Mutating a minibinder against methylmalonyl-CoA epimerase

The target is a eukaryotic mitochondrial methylmalonyl-CoA epimerase.

Target sequence: MCSKPTDRLFKLGKLNHVAIAVPDIDQAAAMYRDTLGAKVSEKHAQPDHGVYTVFVELGDTKIELLYPMGDNSPIQNFLDKNKNGGMHHICLEVDNIHEAIKAVSAQKIRTLGKEPKIGAHGKPVIFLHPKDCNGTLVELEEQ

Starting binder sequence: SEELIERLKELMKRAERLIKMAEEVIEKGKGGTRMADLLELNVEEFEEEMEEFIADVIEELASQ

Predicted complex (target, then binder):
């Protein structure tokens, strides 16, 4: 018996990144670079998002290391509860974020905010509520 | 208890951080960035932790 084709009005792409909040971004970057031999970017300041970032390149995806910038960073509370760091969110690519929002909303999966916003990388993004995603903060990013 | 007092101190630090995040969103017009959405999540988590704290205080007082 053939399965029915999907009538989804958007296409899920690749895992864009896994974001890991860390208490010491230089030490975390050095572990990936020096111990694991990964290609690691320079540290980037993103003041509009209250974080420093470092990318660990892993072929078609990457790890995004996050460190708080300023005393108003949106990830400081996460680090206060996770003193050694941890995975903060994953980011999945979509080709049509508004259609993706409609699809998740139809299944009662909440979003944070009602409209996509511009993410740290200049693309439209929206988070899915972690209580509706098995405790995982899922970010959708339009490509 | 000392544990409850320490939890309250941590909640106050988180509240102070939420105020600073809200000021950043309002003052710098960052309502169009994902910082506003993460603020929403952080506020929800704070509310839940405060509710749990209040319940624990009530339970402790009832046991005395």
């Amino acid at each position: 018996m053939c399965s029915k084709p999907t009538d989804r009005l958007f296409k899920l792409g690749k895992l864009n990144h896994v974001a890991i909040a860390v208490p010491d971004i230089d030490q975390a970057a050095a572990m990936y670079r020096d111990t694991l031999g990964a290609k690691v970017s320079e540290k980037h300041a993103q003041p509009d998002h209250g974080v420093y970032t470092v990318f660990v390149e892993l072929g078609d995806t990457k790890i995004e290391l996050l460190y708080p910038m300023g005393d108003n960073s949106p990830i400081q509370n996460f680090l206060d509860k996770n003193k050694n760091g941890g995975m903060h969110h994953i980011c999945l690519e979509v080709d049509n974020i508004h259609e993706a929002i409609k699809a998740v909303s139809a299944q009662k999966i909440r979003t944070l905010g009602k409209e996509p916003k511009i993410g740290a990388h200049g693309k439209p993004v929206i988070f899915l509520h972690p209580k509706d995603c098995n405790g995982t903060l899922v970010e959708l990013e339009e490509q | 208890s000392e544990e409850l007092i320490e939890r309250l101190k941590e909640l106050m630090k988180r509240a102070e951080r939420l105020i600073k995040m809200a000021e950043e969103v309002i003052e710098k017009g960052k309502g169009g960035t994902r910082m506003a959405d993460l603020l929403e999540l952080n506020v929800e988590e704070f509310e839940e932790e405060m509710e749990e704290f209040i319940a624990d205080v009530i339970e402790e007082l009832a046991s005395q």

All structures and outcomes here are computed predictions, and none has been tested experimentally.

The first candidate, D37L+E40D, is predicted to leave affinity for the target about where it is. On the binder's second helix, D37 lies against target L112 and forms a salt bridge with target K117. Leucine gives up that charge pair but reaches a nonpolar stretch of the target, V125, I126 and F127. Meanwhile, shortening binder E40 costs its hydrogen bond to the backbone of target G113 and most of its contact with L112. New packing may be offsetting lost polar contacts, and the starting design remains the current lead.

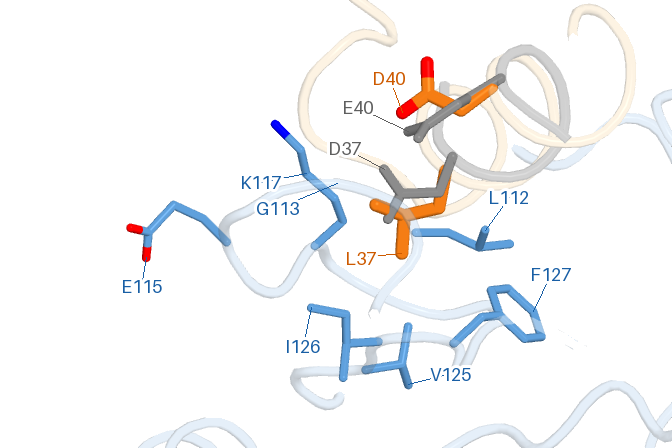
D37L+E40D near target L112, G113, K117 and F127, with old side chains in gray, new ones in orange and target residues in blue. Throughout, dashed lines are the polar contacts of just the one model drawn; a bond that most other predictions lack is treated as absent in the text.

The E24I+E45K variant, set against the current lead, is a weaker binder in the prediction. Binder E24, on the first helix, hydrogen bonds to target N72, which an isoleucine side chain cannot do. On the second helix, E45 only grazes target K81, and lysine there finds no lasting partner. Binder K20, K30 and M35 also lose contacts. The missing hydrogen bond is a plausible cause, though the two mutations are not separated, and neither is kept.

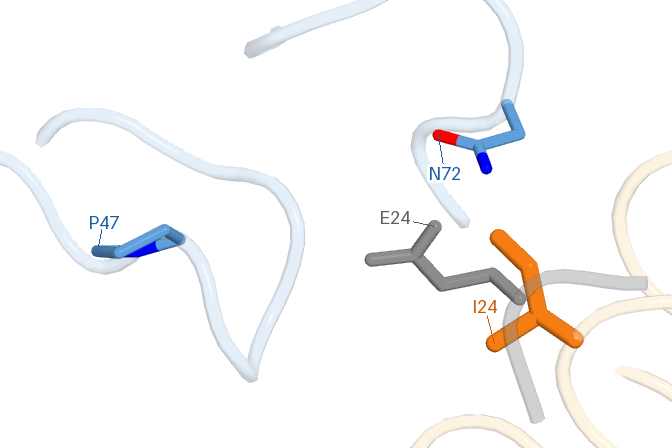
E24I beside target P47 and N72.

M21Y+L38F is one to drop, as it is expected to bind worse. Tyrosine at binder position 21 covers the same target residues as methionine, N72 and P74. Phenylalanine at 38 keeps the leucine's partners, target P74 and F127, and adds H88 and L137. But binder K20 loses its salt bridge to target D71, and binder R14 comes off target N77. Perhaps the larger rings fit only by displacing the first helix, so that extra contact here is paid for elsewhere.

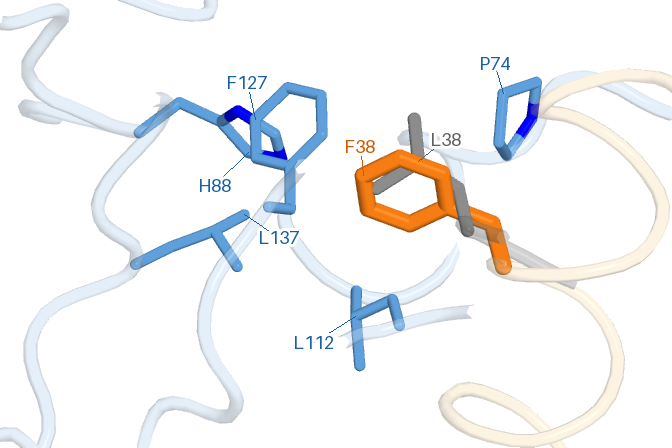
L38F among target P74, H88, F127 and L137.

The predicted outcome of K20R+M35Y is an improvement in binding. Arginine at binder position 20 preserves the salt bridge with target D71 and adds a hydrogen bond to its backbone, although contact with N72 goes. Early in the second helix, where methionine rests on target H49, tyrosine spans H49 and P74 and hydrogen bonds to the backbone of N72. Both side chains thus keep a main partner while gaining a hold on the target's main chain, and either could explain the gain. The pair is carried forward as the current lead.

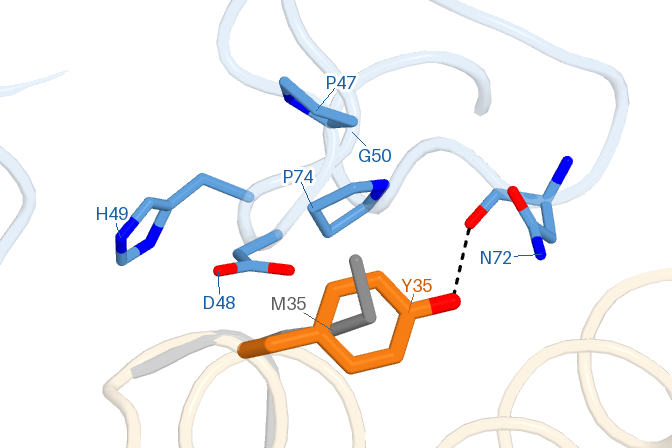
M35Y with target H49, N72 and P74.

E10L leaves computed affinity essentially unchanged. Binder E10, on the first helix, sits near the like-charged target D80. Leucine removes that apparent repulsion but makes no stable contact of its own. The two acids probably cost little at this edge of the interface, and E10 stays.

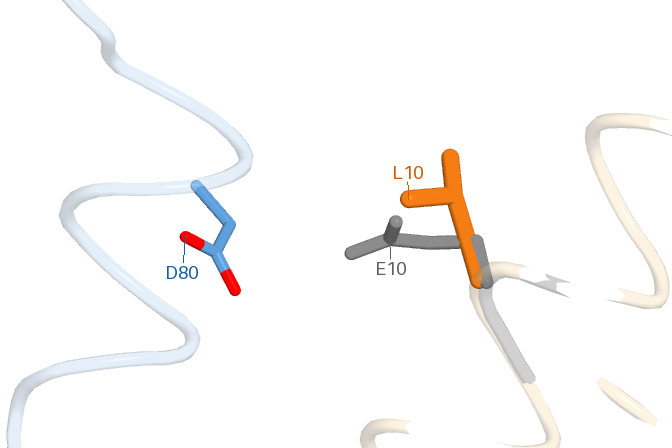
E10L and target D80.

Compared with the current lead, R14H+E44D+E48D is predicted to be a stronger binder. Binder R14 lies against target N77 and K81, placing two positive charges close together. Histidine, smaller and mostly neutral, relieves this and hydrogen bonds to N77. On the second helix, the shortened acids keep their partners: binder D44 hydrogen bonds to target H129, and binder D48 pairs with target K131. Less repulsion and less side-chain flexibility could both help, despite some reshuffled hydrogen bonds in the binder's loop. All three mutations enter the current lead.

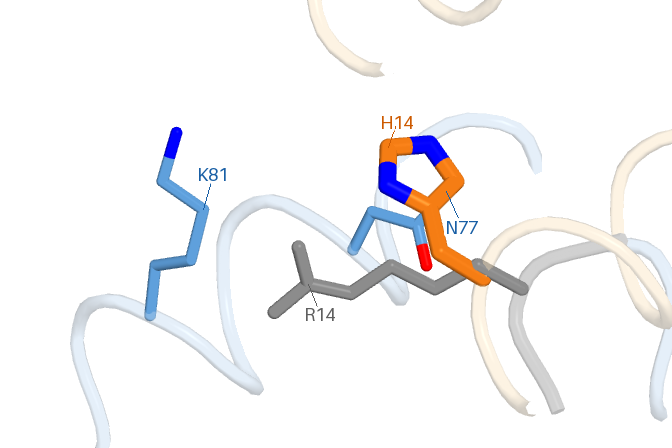
R14H next to target N77 and K81.

M21Y+G32Y+R34I is a discard, with far worse modelled binding. Binder R34, at the start of the second helix, forms a salt bridge with target E139 and lies along H49, V125 and F127; isoleucine retains only H49 and V125. Tyrosine at 21 loses target N72, and binder R20 lets go of target D71. In the binder's loop, Y32 gains contact with target D48, but replaces a glycine whose flexibility may matter for the turn. The damage cannot be assigned to any one mutation.

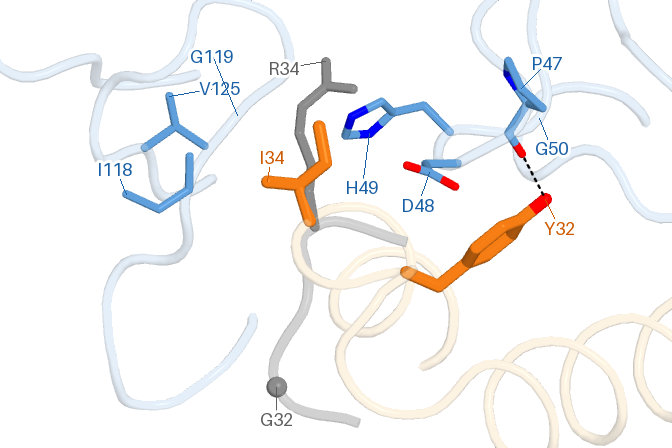
G32Y+R34I near target D48, H49 and V125.

For R34T alone, the predicted result is no real change in binding. Threonine gives up the salt bridge to target E139, but still touches F127 and hydrogen bonds to H49. Binder R20 also shifts from target D71 toward N72. The current lead keeps its arginine, yet the E139 pairing looks dispensable, so its loss alone is unlikely to explain the previous candidate.

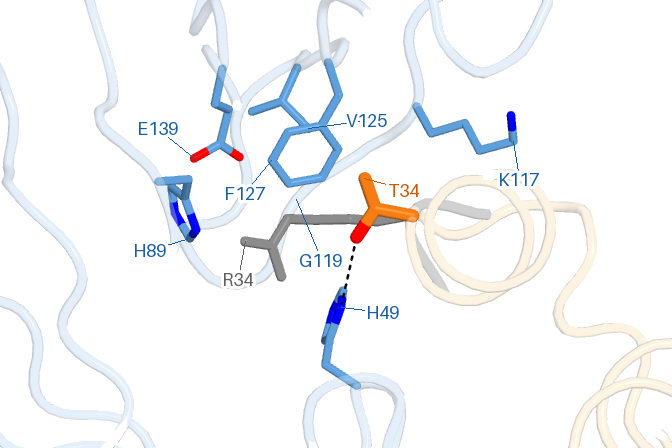
R34T with target H49, F127 and E139.

E49D improves predicted affinity for the target. On the second helix, binder E49 both leans on target K81 and forms a salt bridge with it. Aspartate keeps the bridge with one methylene fewer, and binder H14 now settles against K81. This gain does belong to a single mutation. The shorter acid may hold the lysine with less loss of freedom while leaving room for the histidine. D49 joins the current lead.

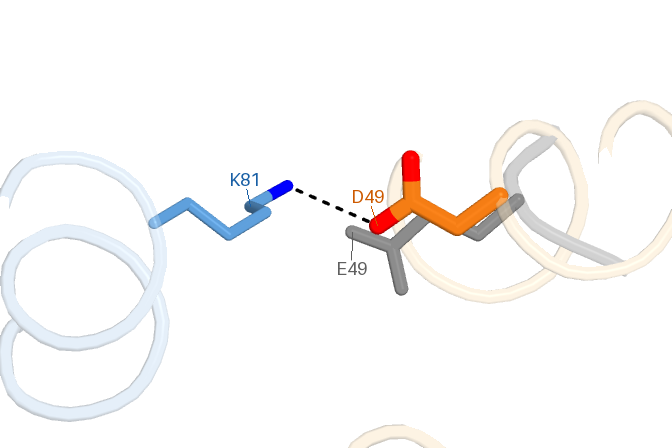
E49D beside target K81.

Set against that design, L38M+E40Y+N42L is predicted to be a far weaker binder. Methionine at 38 keeps contact with target P74 and F127 and adds L137. The other two mutations each remove a hydrogen bond to the target's backbone, from binder E40 to G113 and from binder N42 to P74, and binder R20 leaves target D71. Since the G113 bond also disappears in D37L+E40D without a net penalty, N42 is a reasonable suspect, though it is not isolated here. None of the three is retained.

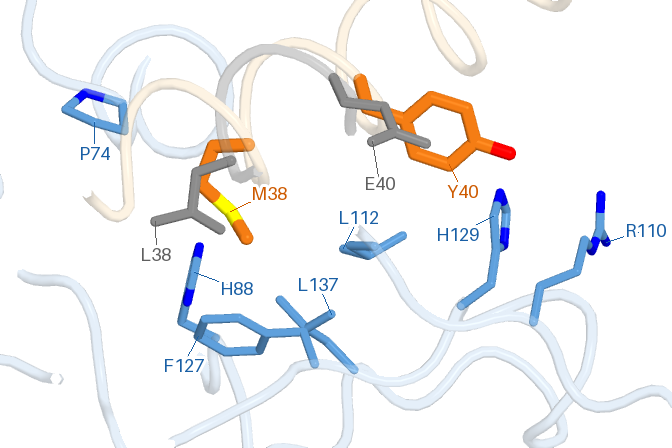
L38M+E40Y among target P74, L112, F127 and L137.

M12I+A15G+R34T brings neither gain nor loss in modelled binding. Binder positions 12 and 15, on the first helix, have no persistent contact with the target before or after. Threonine at 34 again stays on target F127 and gives up E139, this time without holding H49. Glycine usually destabilizes a helix, but no net cost shows in this combination. The current lead stands.

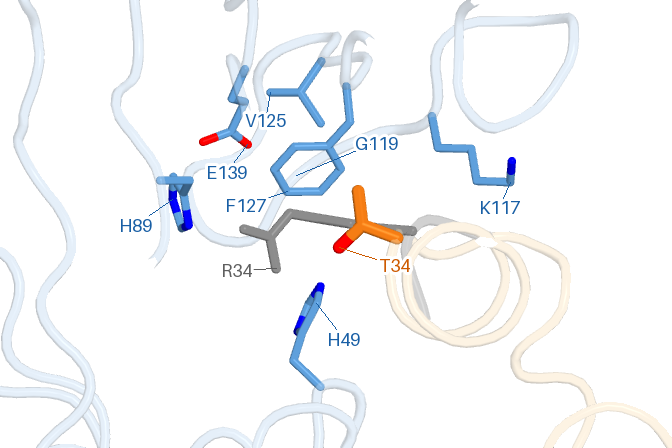
R34T shown with target H49, V125, F127 and E139.

The computed effect of R20H+R34Y+E40H on binding is a loss. Tyrosine at 34 trades the salt bridge for broad contact with target H49, G119, V125 and F127, and histidine at 40 bonds to the backbone of target L112 instead of G113. Histidine at 20, short and largely uncharged, loses every interaction with target D71 and only brushes N72. Leaving that target loop without a good partner at position 20 may contribute, and the candidate is set aside.

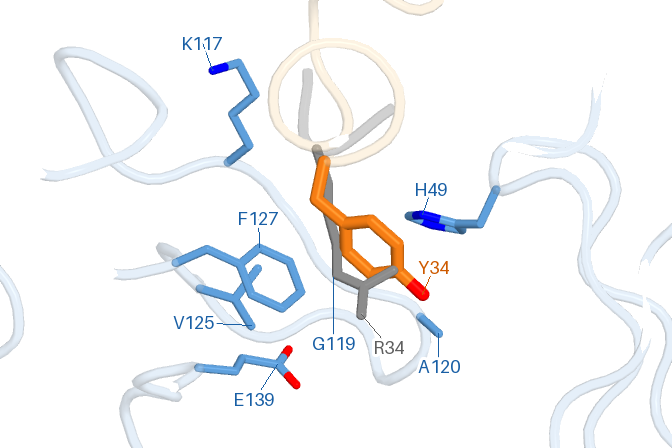
R34Y near target H49, G119, V125 and F127.

M21L+E24Q+D44N sharply weakens predicted affinity. Each mutation is conservative, yet leucine at 21 loses target N72 while keeping P74, and glutamine at 24 touches N72 without hydrogen bonding to it. Asparagine at 44 still bonds to target H129, though it lacks the charge. Binder H14 also loses its hold on target D80 and K81. Several small losses may add up, although the contacts do not single out a cause for so large a drop. The current lead is unchanged.

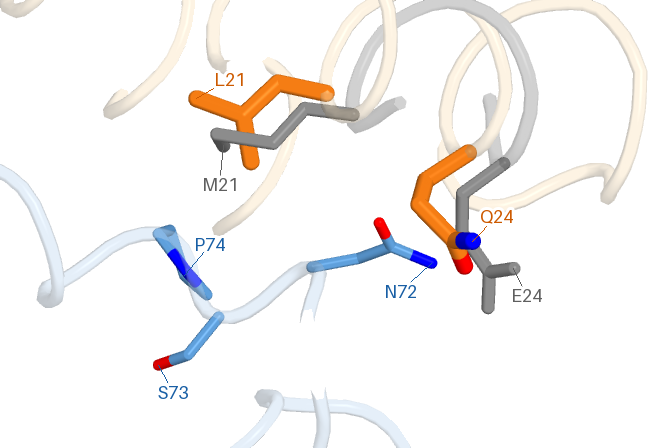
M21L+E24Q along target N72, S73 and P74.

Next to the current lead, E10L+M50I is an equivalent binder in the prediction. Leucine at 10 again removes the like-charge approach to target D80 and scarcely reaches it, while binder position 50, on the second helix, has no steady partner on the target with either side chain. This supports the view that E10 costs little, and neither mutation is adopted.

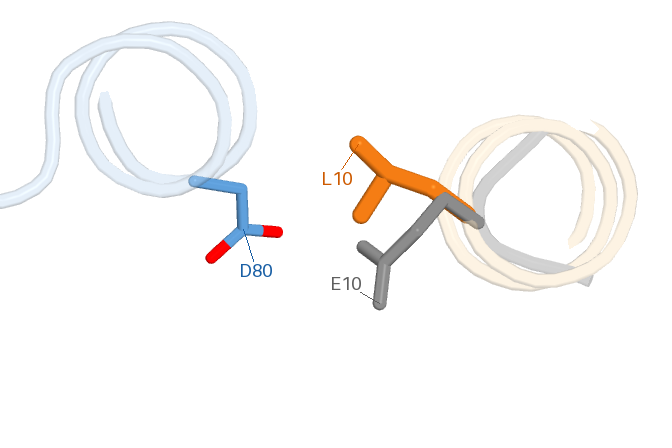
E10L in relation to target D80.

L18F+R34L+L41R is dropped, with binding predicted to be much worse. Binder L41 occupies a hydrophobic patch formed by target L112, P130 and L137. Arginine keeps only L137 and finds a hydrogen bond to H88, probably poor compensation for bringing a charge onto that surface. Leucine at 34 lies on target H49, V125 and F127, and phenylalanine at 18 makes no lasting target contact. Given the tolerance for threonine at 34, L41R is the likeliest culprit, but the other two may contribute.

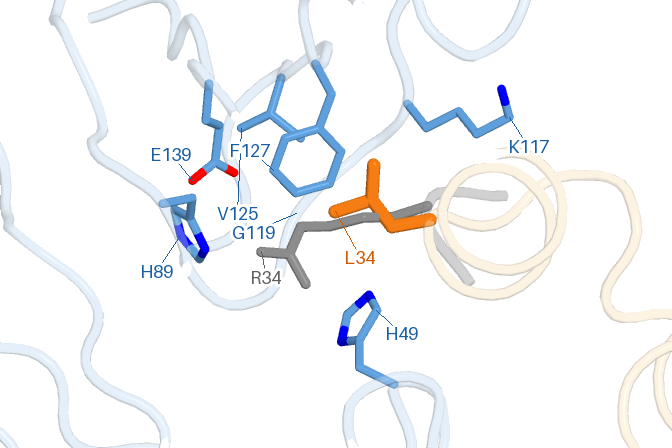
R34L with target H49, V125 and F127.

The outcome of D37E+D44E is a large loss in predicted binding. Both binder acids grow by a methylene. E37 loses the salt bridge to target K117 and turns to F127, bonding to its backbone, while E44 keeps the hydrogen bond to target H129. Binder H14 again comes away from target D80 and K81. The K117 bridge is also absent in the neutral D37L+E40D candidate, so the trouble may lie more in accommodating longer charged side chains than in that bridge. Both aspartates stay.

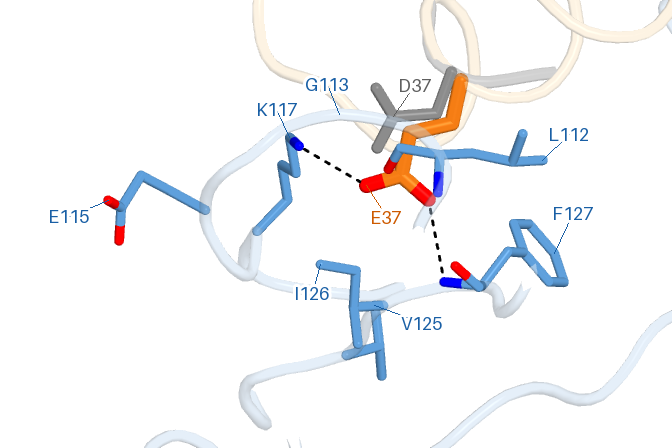
D37E near target L112, K117 and F127.

R20K+R34V gives no gain and no loss in expected affinity. Lysine at binder position 20 keeps the salt bridge to target D71 without the backbone hydrogen bond, and valine at 34 touches only target H49. The current lead is kept. That lysine serves here hints that M35Y supplies much of the earlier gain from K20R+M35Y, although the accompanying valine prevents a clean comparison.

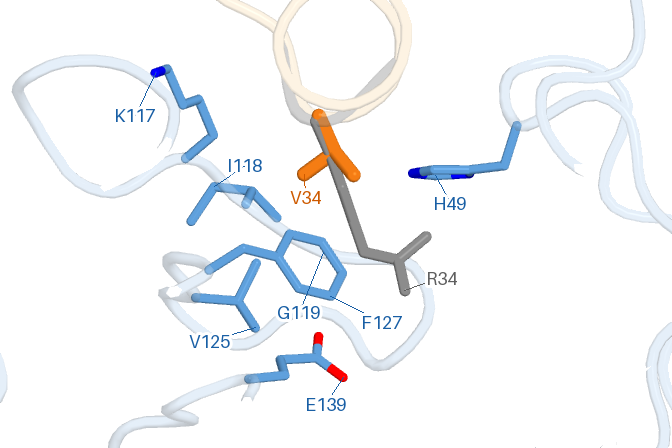
R34V with target H49, F127 and E139.

R34T, tried alone on the current lead now that it carries D49, leaves predicted affinity about as it is. Threonine once more hydrogen bonds to target H49 and rests on F127 without the E139 salt bridge, while binder R20 and E24 gain contact with target N72. The exchange appears to be an even one, and R34 remains.

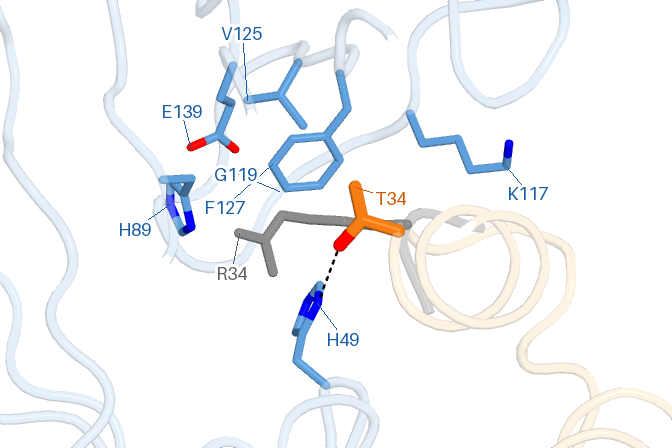
R34T amid target H49, V125, F127 and E139.

The best design overall is the one reached with E49D, carrying R14H+K20R+M35Y+E44D+E48D+E49D. It is predicted to bind far better than the starting design, and its interface is modelled with confidence.

Final binder sequence: SEELIERLKELMKHAERLIRMAEEVIEKGKGGTRYADLLELNVDEFEDDMEEFIADVIEELASQ

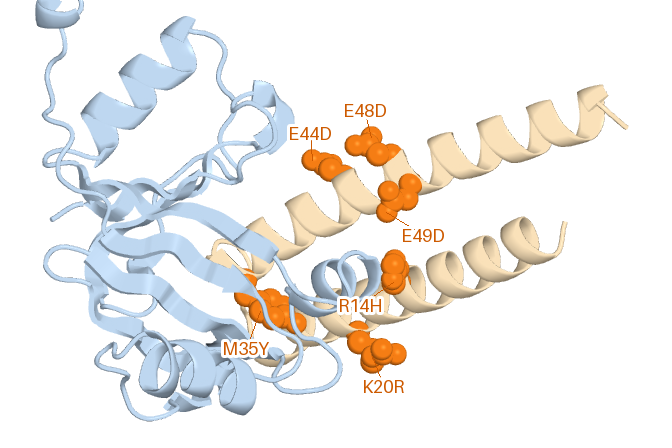
The whole final complex, with the target in pale blue, the binder in pale orange and side chains that differ from the start as orange spheres.

Against this target, the predictions favor a nonpolar center bordered by polar side chains of the right length. Binder M21, Y35 and L38 gather around target P74, with L38 also reaching F127, and binder L41 covers target L112, P130 and L137. The favored arrangement has moderately sized hydrophobic residues at 21, 38 and 41, and a tyrosine at 35 that both packs and hydrogen bonds. Around these, it keeps hydrogen bonds from binder E24 to target N72 and from binder E40 and N42 to the target's backbone.

At the rim, the predictions favor positive binder residues facing the target's acids, with arginine or lysine at 20 for D71 and with K13 and R17 for D80, though those last two are never varied. Histidine at binder position 14 suits the mixed charges of target D80 and K81. Short acids at binder positions 37, 44, 48 and 49 meet target K117, H129, K131 and K81 respectively, with the cleanest evidence at 49. Binder position 34 accepts threonine or valine without benefit, and removing the charge at 10 gains nothing.

The changes to avoid, all inferred from combined mutations, are large rings at binder positions 21 and 38, a charge at 41, nonpolar replacements at 24 and 42, and longer acids at 37 and 44. Added contact alone is a poor guide to predicted affinity, especially when it comes with the first helix losing its hold on the target.